# Fitting a helical minibinder to the strands of a LytTR-type domain

The target was an HTH LytTR-type domain-containing protein from Bacteroidota, and the starting design was an 83-residue helical minibinder.

Target sequence: MNNNCPSHLSIGRKYFYFSQDIMYFEGSINYTFVHLQTGRKDIMAQTIGRVATKTDEGFVRISRKHLVNRQYIRVVHRDYVELLDKSILPIARRRRGNL

Starting design: GNMSETKLMHMYIRIFLKVKKEFAKEEGLEEFFRGQDEAIAALIQELIDYFEKNPKEASRKNMRKKAREMIKEFVKEKKKAQQ

Backbone model:
Amino acid sequence: MNNNCPSHLSIGRKYFYFSQDIMYFEGSINYTFVHLQTGRKDIMAQTIGRVATKTDEGFVRISRKHLVNRQYIRVVHRDYVELLDKSILPIARRRRGNL
Amino acid sequence: GNMSETKLMHMYIRIFLKVKKEFAKEEGLEEFFRGQDEAIAALIQELIDYFEKNPKEASRKNMRKKAREMIKEFVKEKKKAQQ
């Protein structure tokens, strides 16, 4: 079946994104940064744990701070992932199995 | 991101929240800010956007000053809307 409509994420009442636009989420205390493929970083008043509950298997939790779009992972290494933009994000030991 | 970019992003949150806390205590507005998490996130976004557009102004002193201006304006507009 064709997938002509972009997938989207609705996070709380205020935040709407197309999944393909998001490289990864990064948690900071009570806030989450959305790292967009354009290089823009949006801030949300949501914890990364709450954000994770709103995503599907297209996103993988690799640490307490990082929830990563699988589409943007270039290479998975033992202790980190490298993204298409060359970003390096560490993998928590207990979360290696998620990949 | 890289480690320095991540450190900078966390610094904006810390600076803004510290300035907000100081302002709220000075003005007796701690209860006013309760439940304003989305508005605060929007203000932090604005702070980040401002210094990304004005990198020559980026210093801890200027970030605190800008944050305080934004907080004052936020309170002013909210109180005006309650009238």

The binder lay with helices 1 and 3 against the target's strands. From helix 1, Met9 and Ile13 covered a hydrophobic patch formed by target Tyr31, Phe33 and Ile43, which Ala41, Ile44 and Gln45 approached from helix 3. Around it, binder Thr6 and His10 hydrogen-bonded to target Glu26 and Ser28, respectively, and binder Glu5 formed a salt bridge with target Lys41.

All structures and binding effects described here were computed, and none was tested experimentally. Each round altered the binder's best sequence so far, called the parent sequence.

## Round 1: I13L

Binder Ile13 packed against target Tyr31, Phe33 and Ile43. With I13L, the design was far more likely to bind, by the model, and became the parent sequence.

Leucine kept both aromatic contacts and exchanged target Ile43 for Ile29. Binder His10 gained contact with target Phe33 and a hydrogen bond to Glu26, which binder Thr6 lost. Moving the side chain's branch farther from the backbone probably let helix 1 settle better.

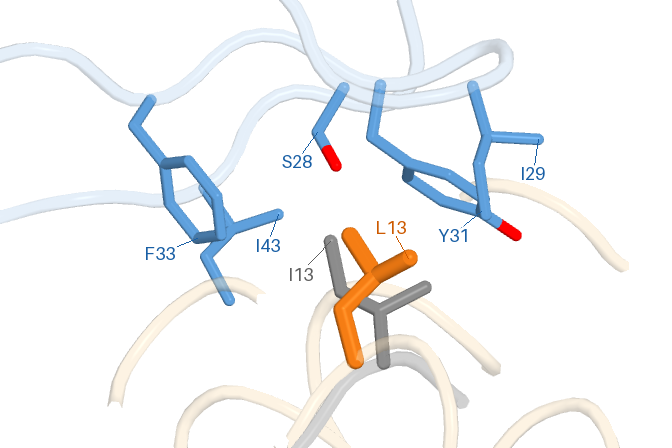
I13L beside target Ile29, Tyr31, Phe33 and Ile43, with the old side chain gray, the new one orange and the target blue. The close-ups each come from a single predicted structure, whose polar contacts are dashed; the text goes by what most predictions agree on, which may be fewer bonds.

## Round 2: L13F/E38D

Binder Leu13 rested on target Ile29, Tyr31 and Phe33, and binder Glu38 on target Lys14. L13F/E38D scored below the parent sequence.

Both new residues kept those contacts, and Phe13 also reached target Ser28, but binder His10 lost its hydrogen bond to that serine. The ring may have crowded its neighbor, though the aspartate could share responsibility.

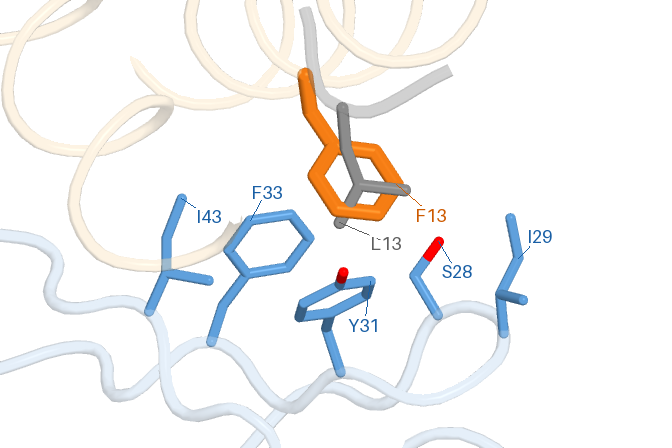
L13F near target Ser28, Ile29, Tyr31 and Phe33.

## Round 3: H10F/I44K

Binder His10 hydrogen-bonded to target Glu26 and Ser28, while binder Ile44 packed on target Ile43. The calculation strongly disfavored H10F/I44K.

No reliable pose emerged. Phenylalanine cannot make histidine's hydrogen bonds, and lysine brings charge to a hydrophobic contact, so either could have been responsible.

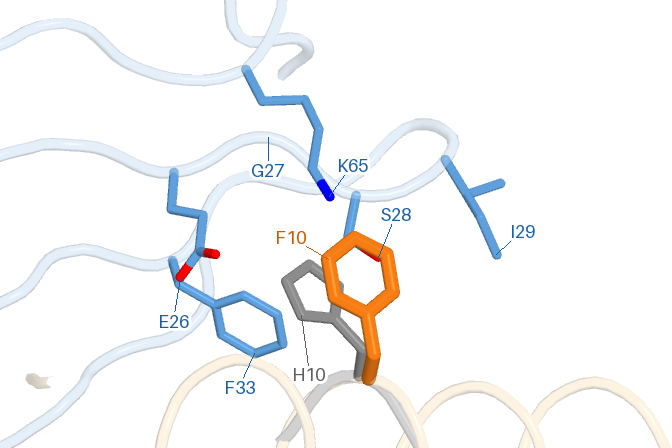
H10F overlaid on the earlier pose, near target Glu26, Ser28 and Phe33.

## Round 4: Y12R/Q45L

Binder Tyr12 had no consistent target contact, and binder Gln45 hydrogen-bonded to the backbone of target Lys41 and Ile43. Y12R/Q45L was expected to enhance affinity, and both substitutions were carried forward.

Leu45 packed against target Ile43, while Arg12 found no steady partner. Along helix 3, Ala41 reached target Ile43, Ile48 reached target Phe33, and Glu52 formed a salt bridge with target Lys41; binder Glu5 stopped packing on that lysine. Hydrophobic packing plausibly outweighed the lost hydrogen bonds, although an indirect contribution from Arg12 remained possible.

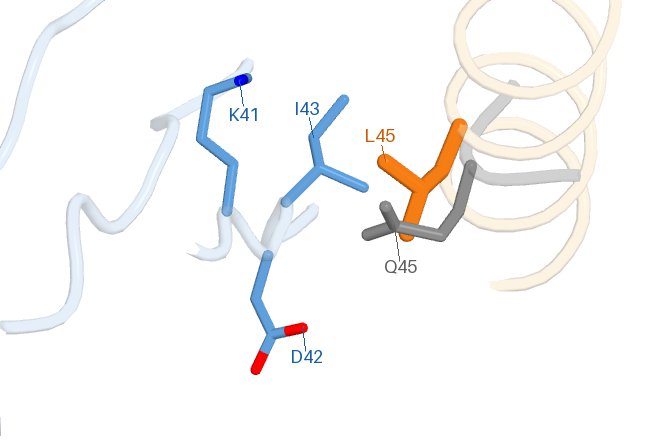
Q45L beside target Lys41, Asp42 and Ile43.

## Round 5: K79M

Binder Lys79, on helix 4, made no lasting contact with the target. K79M scored about level with the parent sequence and was not kept. Methionine likewise stayed clear of the interface.

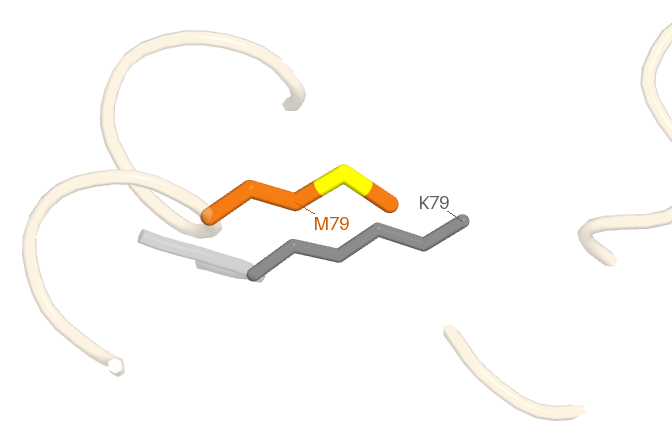
K79M, with no target residue close enough to draw.

## Round 6: L45V/E52A

Binder Leu45 lay on target Ile43, and binder Glu52 paired with target Lys41. L45V/E52A was expected to reduce affinity sharply.

Valine still touched target Ile43, but alanine could not make the salt bridge. That loss was a plausible cause, perhaps compounded by valine's shorter reach and poorer fit to a helix.

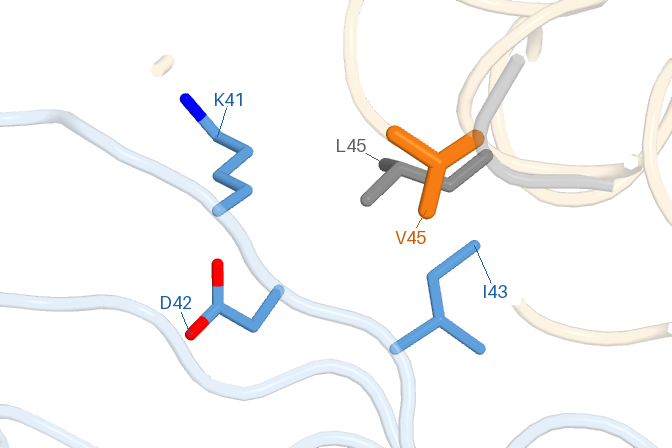
L45V beside target Lys41, Asp42 and Ile43.

## Round 7: E31D

Binder Glu31, on helix 2, had no regular partner on the target. E31D left predicted binding essentially unchanged, and the parent sequence stayed. Aspartate kept the charge and made no steady contact either.

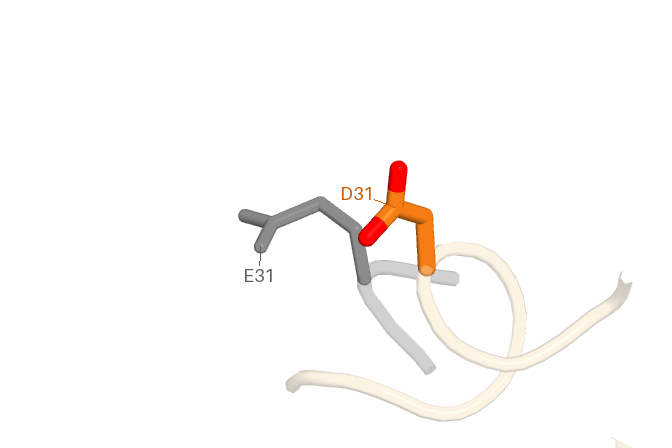
E31D, with no target residue within drawing range.

## Round 8: E38D/L45N

Binder Glu38 packed against target Lys14 and Ala45, and binder Leu45 against target Ile43. The model judged E38D/L45N less likely to bind.

Asp38 kept target Lys14, lost Ala45 and gained a hydrogen bond to Tyr15. Asn45 still met target Ile43, but a polar amide probably suited that hydrocarbon surface less well than leucine.

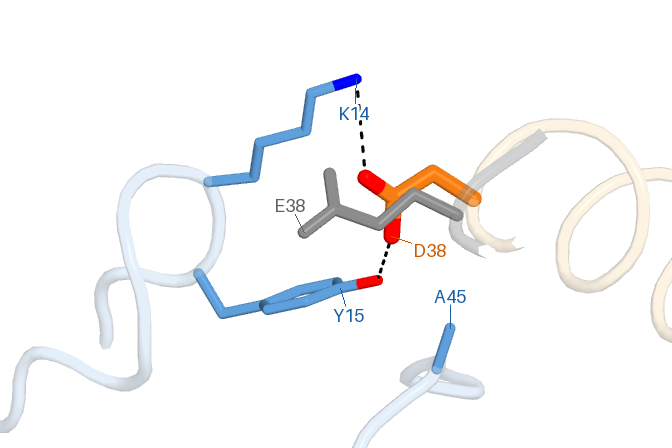
E38D near target Lys14, Tyr15 and Ala45.

## Round 9: E38D/A41H

Binder Ala41 sat against target Tyr31 and Ile43, a turn along from Glu38 and its contacts with target Lys14 and Ala45. E38D/A41H scored far below the parent sequence.

Asp38 formed a salt bridge with target Lys14, and His41 added contact with target Ala45. However, binder Ile44 lost both target Tyr31 and Ile43, suggesting that the histidine propped helix 3 away from the patch.

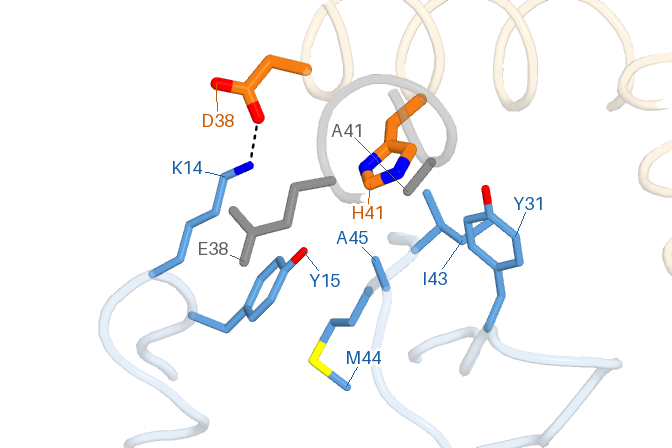
A41H and E38D near target Lys14, Tyr31, Ile43 and Ala45.

## Round 10: G1Y

Gly1, at the binder's tip, had no stable target contact. The calculation was indifferent to G1Y, which was not retained. The tyrosine only grazed target Ile88, apparently too lightly to matter.

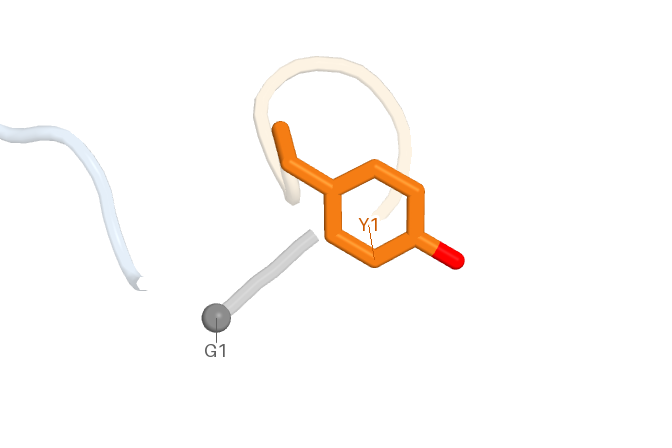
G1Y with the old binder overlaid on the new pose and no target residue near enough to draw.

## Round 11: M9Y/L13F

Binder Met9 packed on target Phe33, His35 and Lys41, and binder Leu13 on target Ser28, Ile29, Tyr31 and Phe33. M9Y/L13F was much less likely to bind, by the model.

Both rings kept those contacts, and Tyr9 added hydrogen bonds to target Glu26 and His35. Yet binder His10 lost target Ser28, and binder Ile44 lost target Tyr31. The combined bulk probably disturbed the seating of both helices.

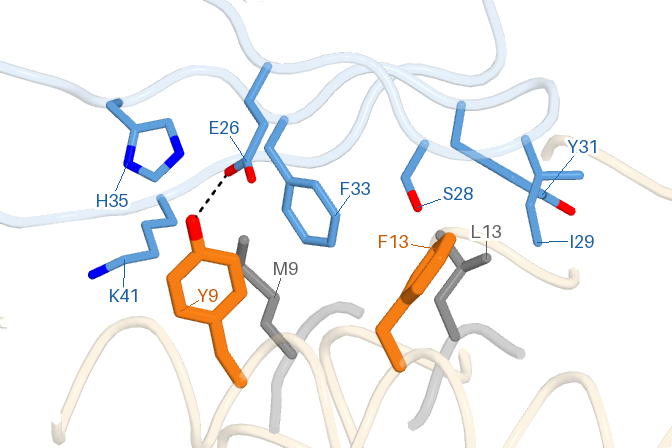
L13F and M9Y against target Glu26, Ser28, Tyr31, Phe33 and His35.

## Round 12: T6S/E69K

Binder Thr6 by now only brushed target Glu26, and binder Glu69, on helix 4, had no steady contact. The calculation favored T6S/E69K, which became the parent sequence.

Ser6 hydrogen-bonded to target Glu26, and binder Met9 now packed against that glutamate too. Dropping threonine's methyl group may have freed the hydroxyl to orient better. Lys69 remained off the interface, but the pairing left its share of the gain unresolved.

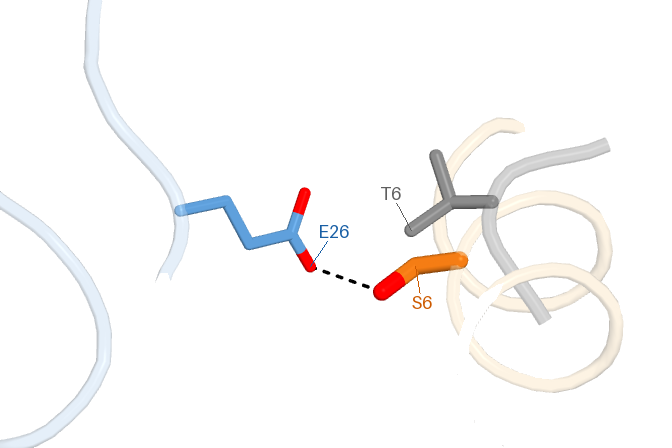
T6S beside target Glu26.

## Round 13: L13F/E38D

L13F/E38D recurred in the new parent sequence, where Leu13 spanned target Ser28, Ile29, Tyr31 and Phe33, and Glu38 touched target Lys14, Tyr15 and Ala45. This time the pair scored far below its parent.

Phe13 kept leucine's partners, while Asp38 lost target Ala45 and hydrogen-bonded to Tyr15. Binder Ser6 and His10 lost their hydrogen bonds to target Glu26 and Ser28, respectively. Every Phe13 variant had cost that Ser28 bond, pointing to crowding by the ring.

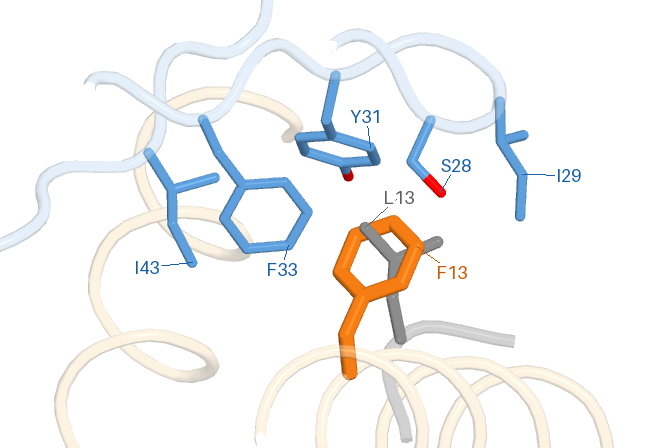
L13F amid target Ser28, Ile29, Tyr31 and Phe33.

## Round 14: L13K

Binder Leu13 lay against the rings of target Tyr31 and Phe33. L13K alone was expected to reduce affinity drastically.

The model could not place the binder with confidence. Burying a charged amine in this largely hydrophobic site was presumably too costly.

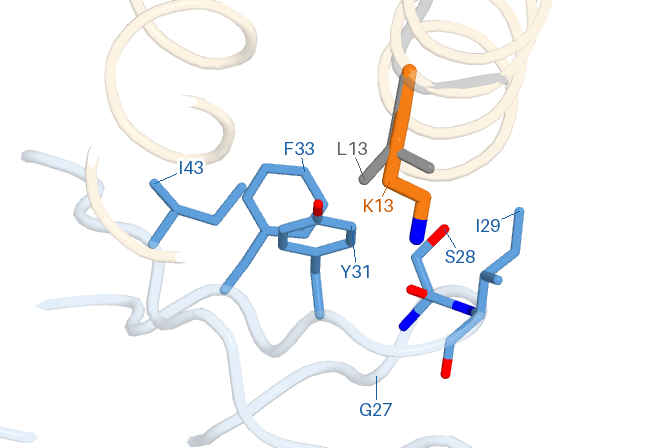
L13K overlaid on the earlier pose, near target Ile29, Tyr31 and Phe33.

## Round 15: E38D/A41Y

Binder Glu38 touched target Lys14, Tyr15 and Ala45, and binder Ala41 lay close to target Tyr31 and Ile43. E38D/A41Y was heavily disfavored by the calculation.

There was no dependable pose to inspect. As with histidine, a ring probably exceeded the room at binder position 41, though both variants also carried Asp38.

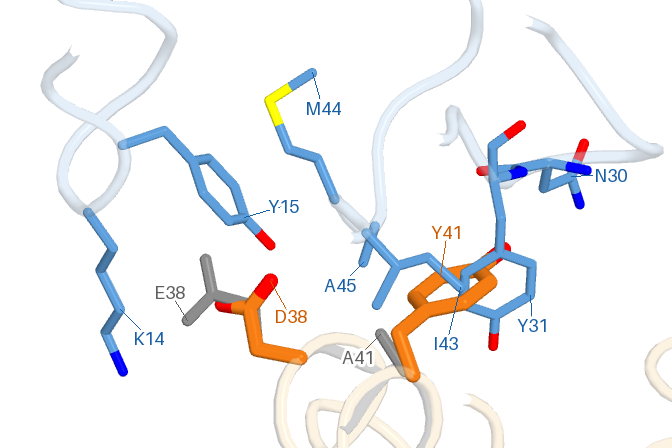
A41Y and E38D overlaid on the earlier pose, near target Lys14, Tyr15, Tyr31 and Ile43.

## Round 16: L13M/L45I

Binder Leu13 covered target Ser28, Ile29, Tyr31 and Phe33, and binder Leu45 covered target Asp42 and Ile43. L13M/L45I fell well below the parent sequence in the scoring.

Both replacements kept those partners, and Ile45 added target Lys41, which also regained its salt bridge with binder Glu5. Binder Met9 lost target Glu26, and binder Ala41 lost target Ile43. These modest shifts did not explain so large a drop; side-chain shape may have mattered.

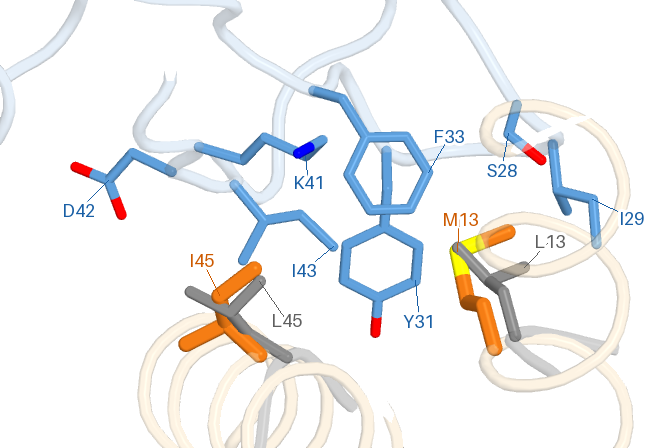
L13M and L45I against target Tyr31, Phe33, Lys41, Asp42 and Ile43.

## Round 17: N2H/L45Y

Binder Asn2 hydrogen-bonded to target Ser87, while binder Leu45 packed on target Asp42 and Ile43. N2H/L45Y lowered the modeled likelihood of binding.

His2 had no steady contact, and Tyr45 kept only target Ile43. Target Lys41 switched its salt bridge from binder Glu52 to Glu5. Either the missing hydrogen bond or a ring displacing helix 3 could have contributed.

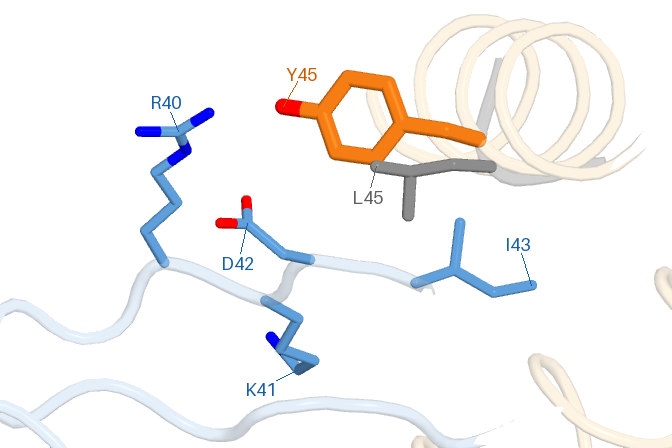
L45Y beside target Arg40, Lys41, Asp42 and Ile43.

## Round 18: L13R/L45N

Binder Leu13 and Leu45 held opposite sides of the patch, at target Tyr31 and Phe33 and at target Ile43. Predicted affinity dropped steeply with L13R/L45N.

No convincing pose was found. Arginine probably failed as lysine had, by putting charge into the patch, and asparagine removed further hydrophobic surface.

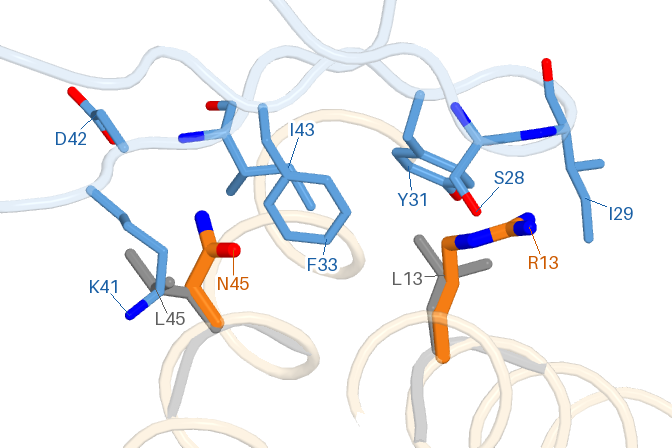
L13R and L45N overlaid on the earlier pose, near target Tyr31, Phe33 and Ile43.

## Round 19: N2F/A42P

Binder Asn2 bonded to target Ser87, and binder Ala42 lightly touched target Ile43. The calculation disfavored N2F/A42P.

Phe2 lost the hydrogen bond, Pro42 only skimmed target Lys14, and binder Met9 lost target Glu26. Proline may also have distorted helix 3, since it lacks the backbone NH that a helix uses.

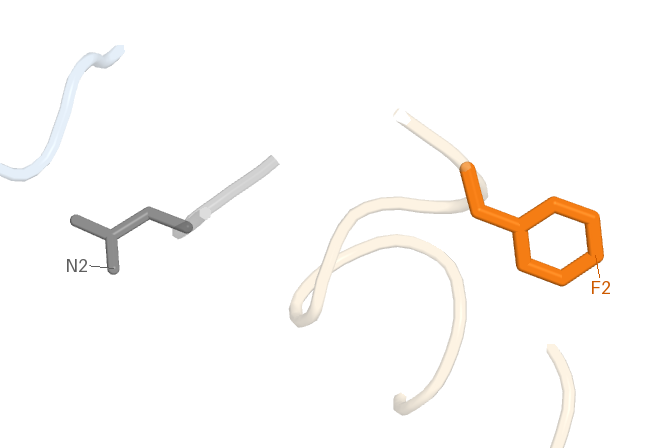
N2F with the old binder overlaid on the new pose and no target residue close enough to show.

## The final design

The best design came from round 12 and carried T6S/Y12R/I13L/Q45L/E69K. It scored far above the start, with a confidently predicted interface.

Final sequence: GNMSESKLMHMRLRIFLKVKKEFAKEEGLEEFFRGQDEAIAALILELIDYFEKNPKEASRKNMRKKARKMIKEFVKEKKKAQQ

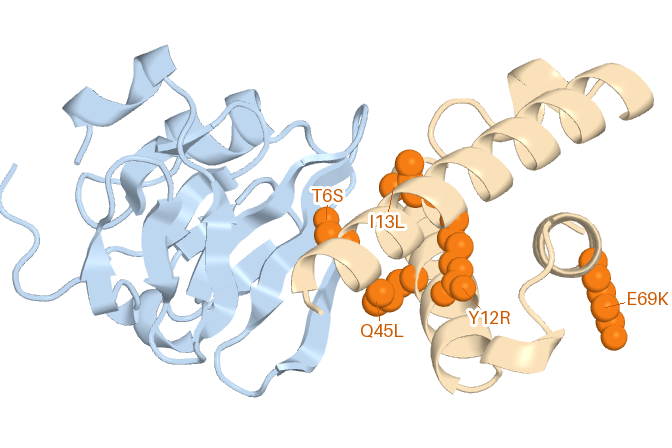
The final complex, with the target pale blue, the binder pale orange and side chains that differ from the start as orange spheres.

## What this target wants

The predictions favored aliphatic side chains fitted closely over target Tyr31, Phe33 and Ile43. Leucine at binder position 13 had the clearest support, since I13L and L13K were tested alone. Leucine at 45 and a small alanine at 41 were also preferred, on evidence from paired substitutions. Binder Met9, Leu17, Ile44 and Ile48 completed the hydrophobic cover.

At the rim, the favored design used polar partners: binder Ser6 and His10 for target Glu26, His10 also for target Ser28, Asn2 for target Ser87, and Glu52 for target Lys41. Binder Glu38 lay against target Lys14, Tyr15 and Ala45; aspartate there appeared only in disfavored pairs.

The calculations argued against positive charge at binder position 13 and, less directly, at 44, against rings at 9, 10, 13, 41 and 45, and against proline within helix 3. The substitutions tried at binder positions 1, 31 and 79 made little difference. New hydrogen bonds or salt bridges did not rescue variants that unsettled the packing around the hydrophobic patch.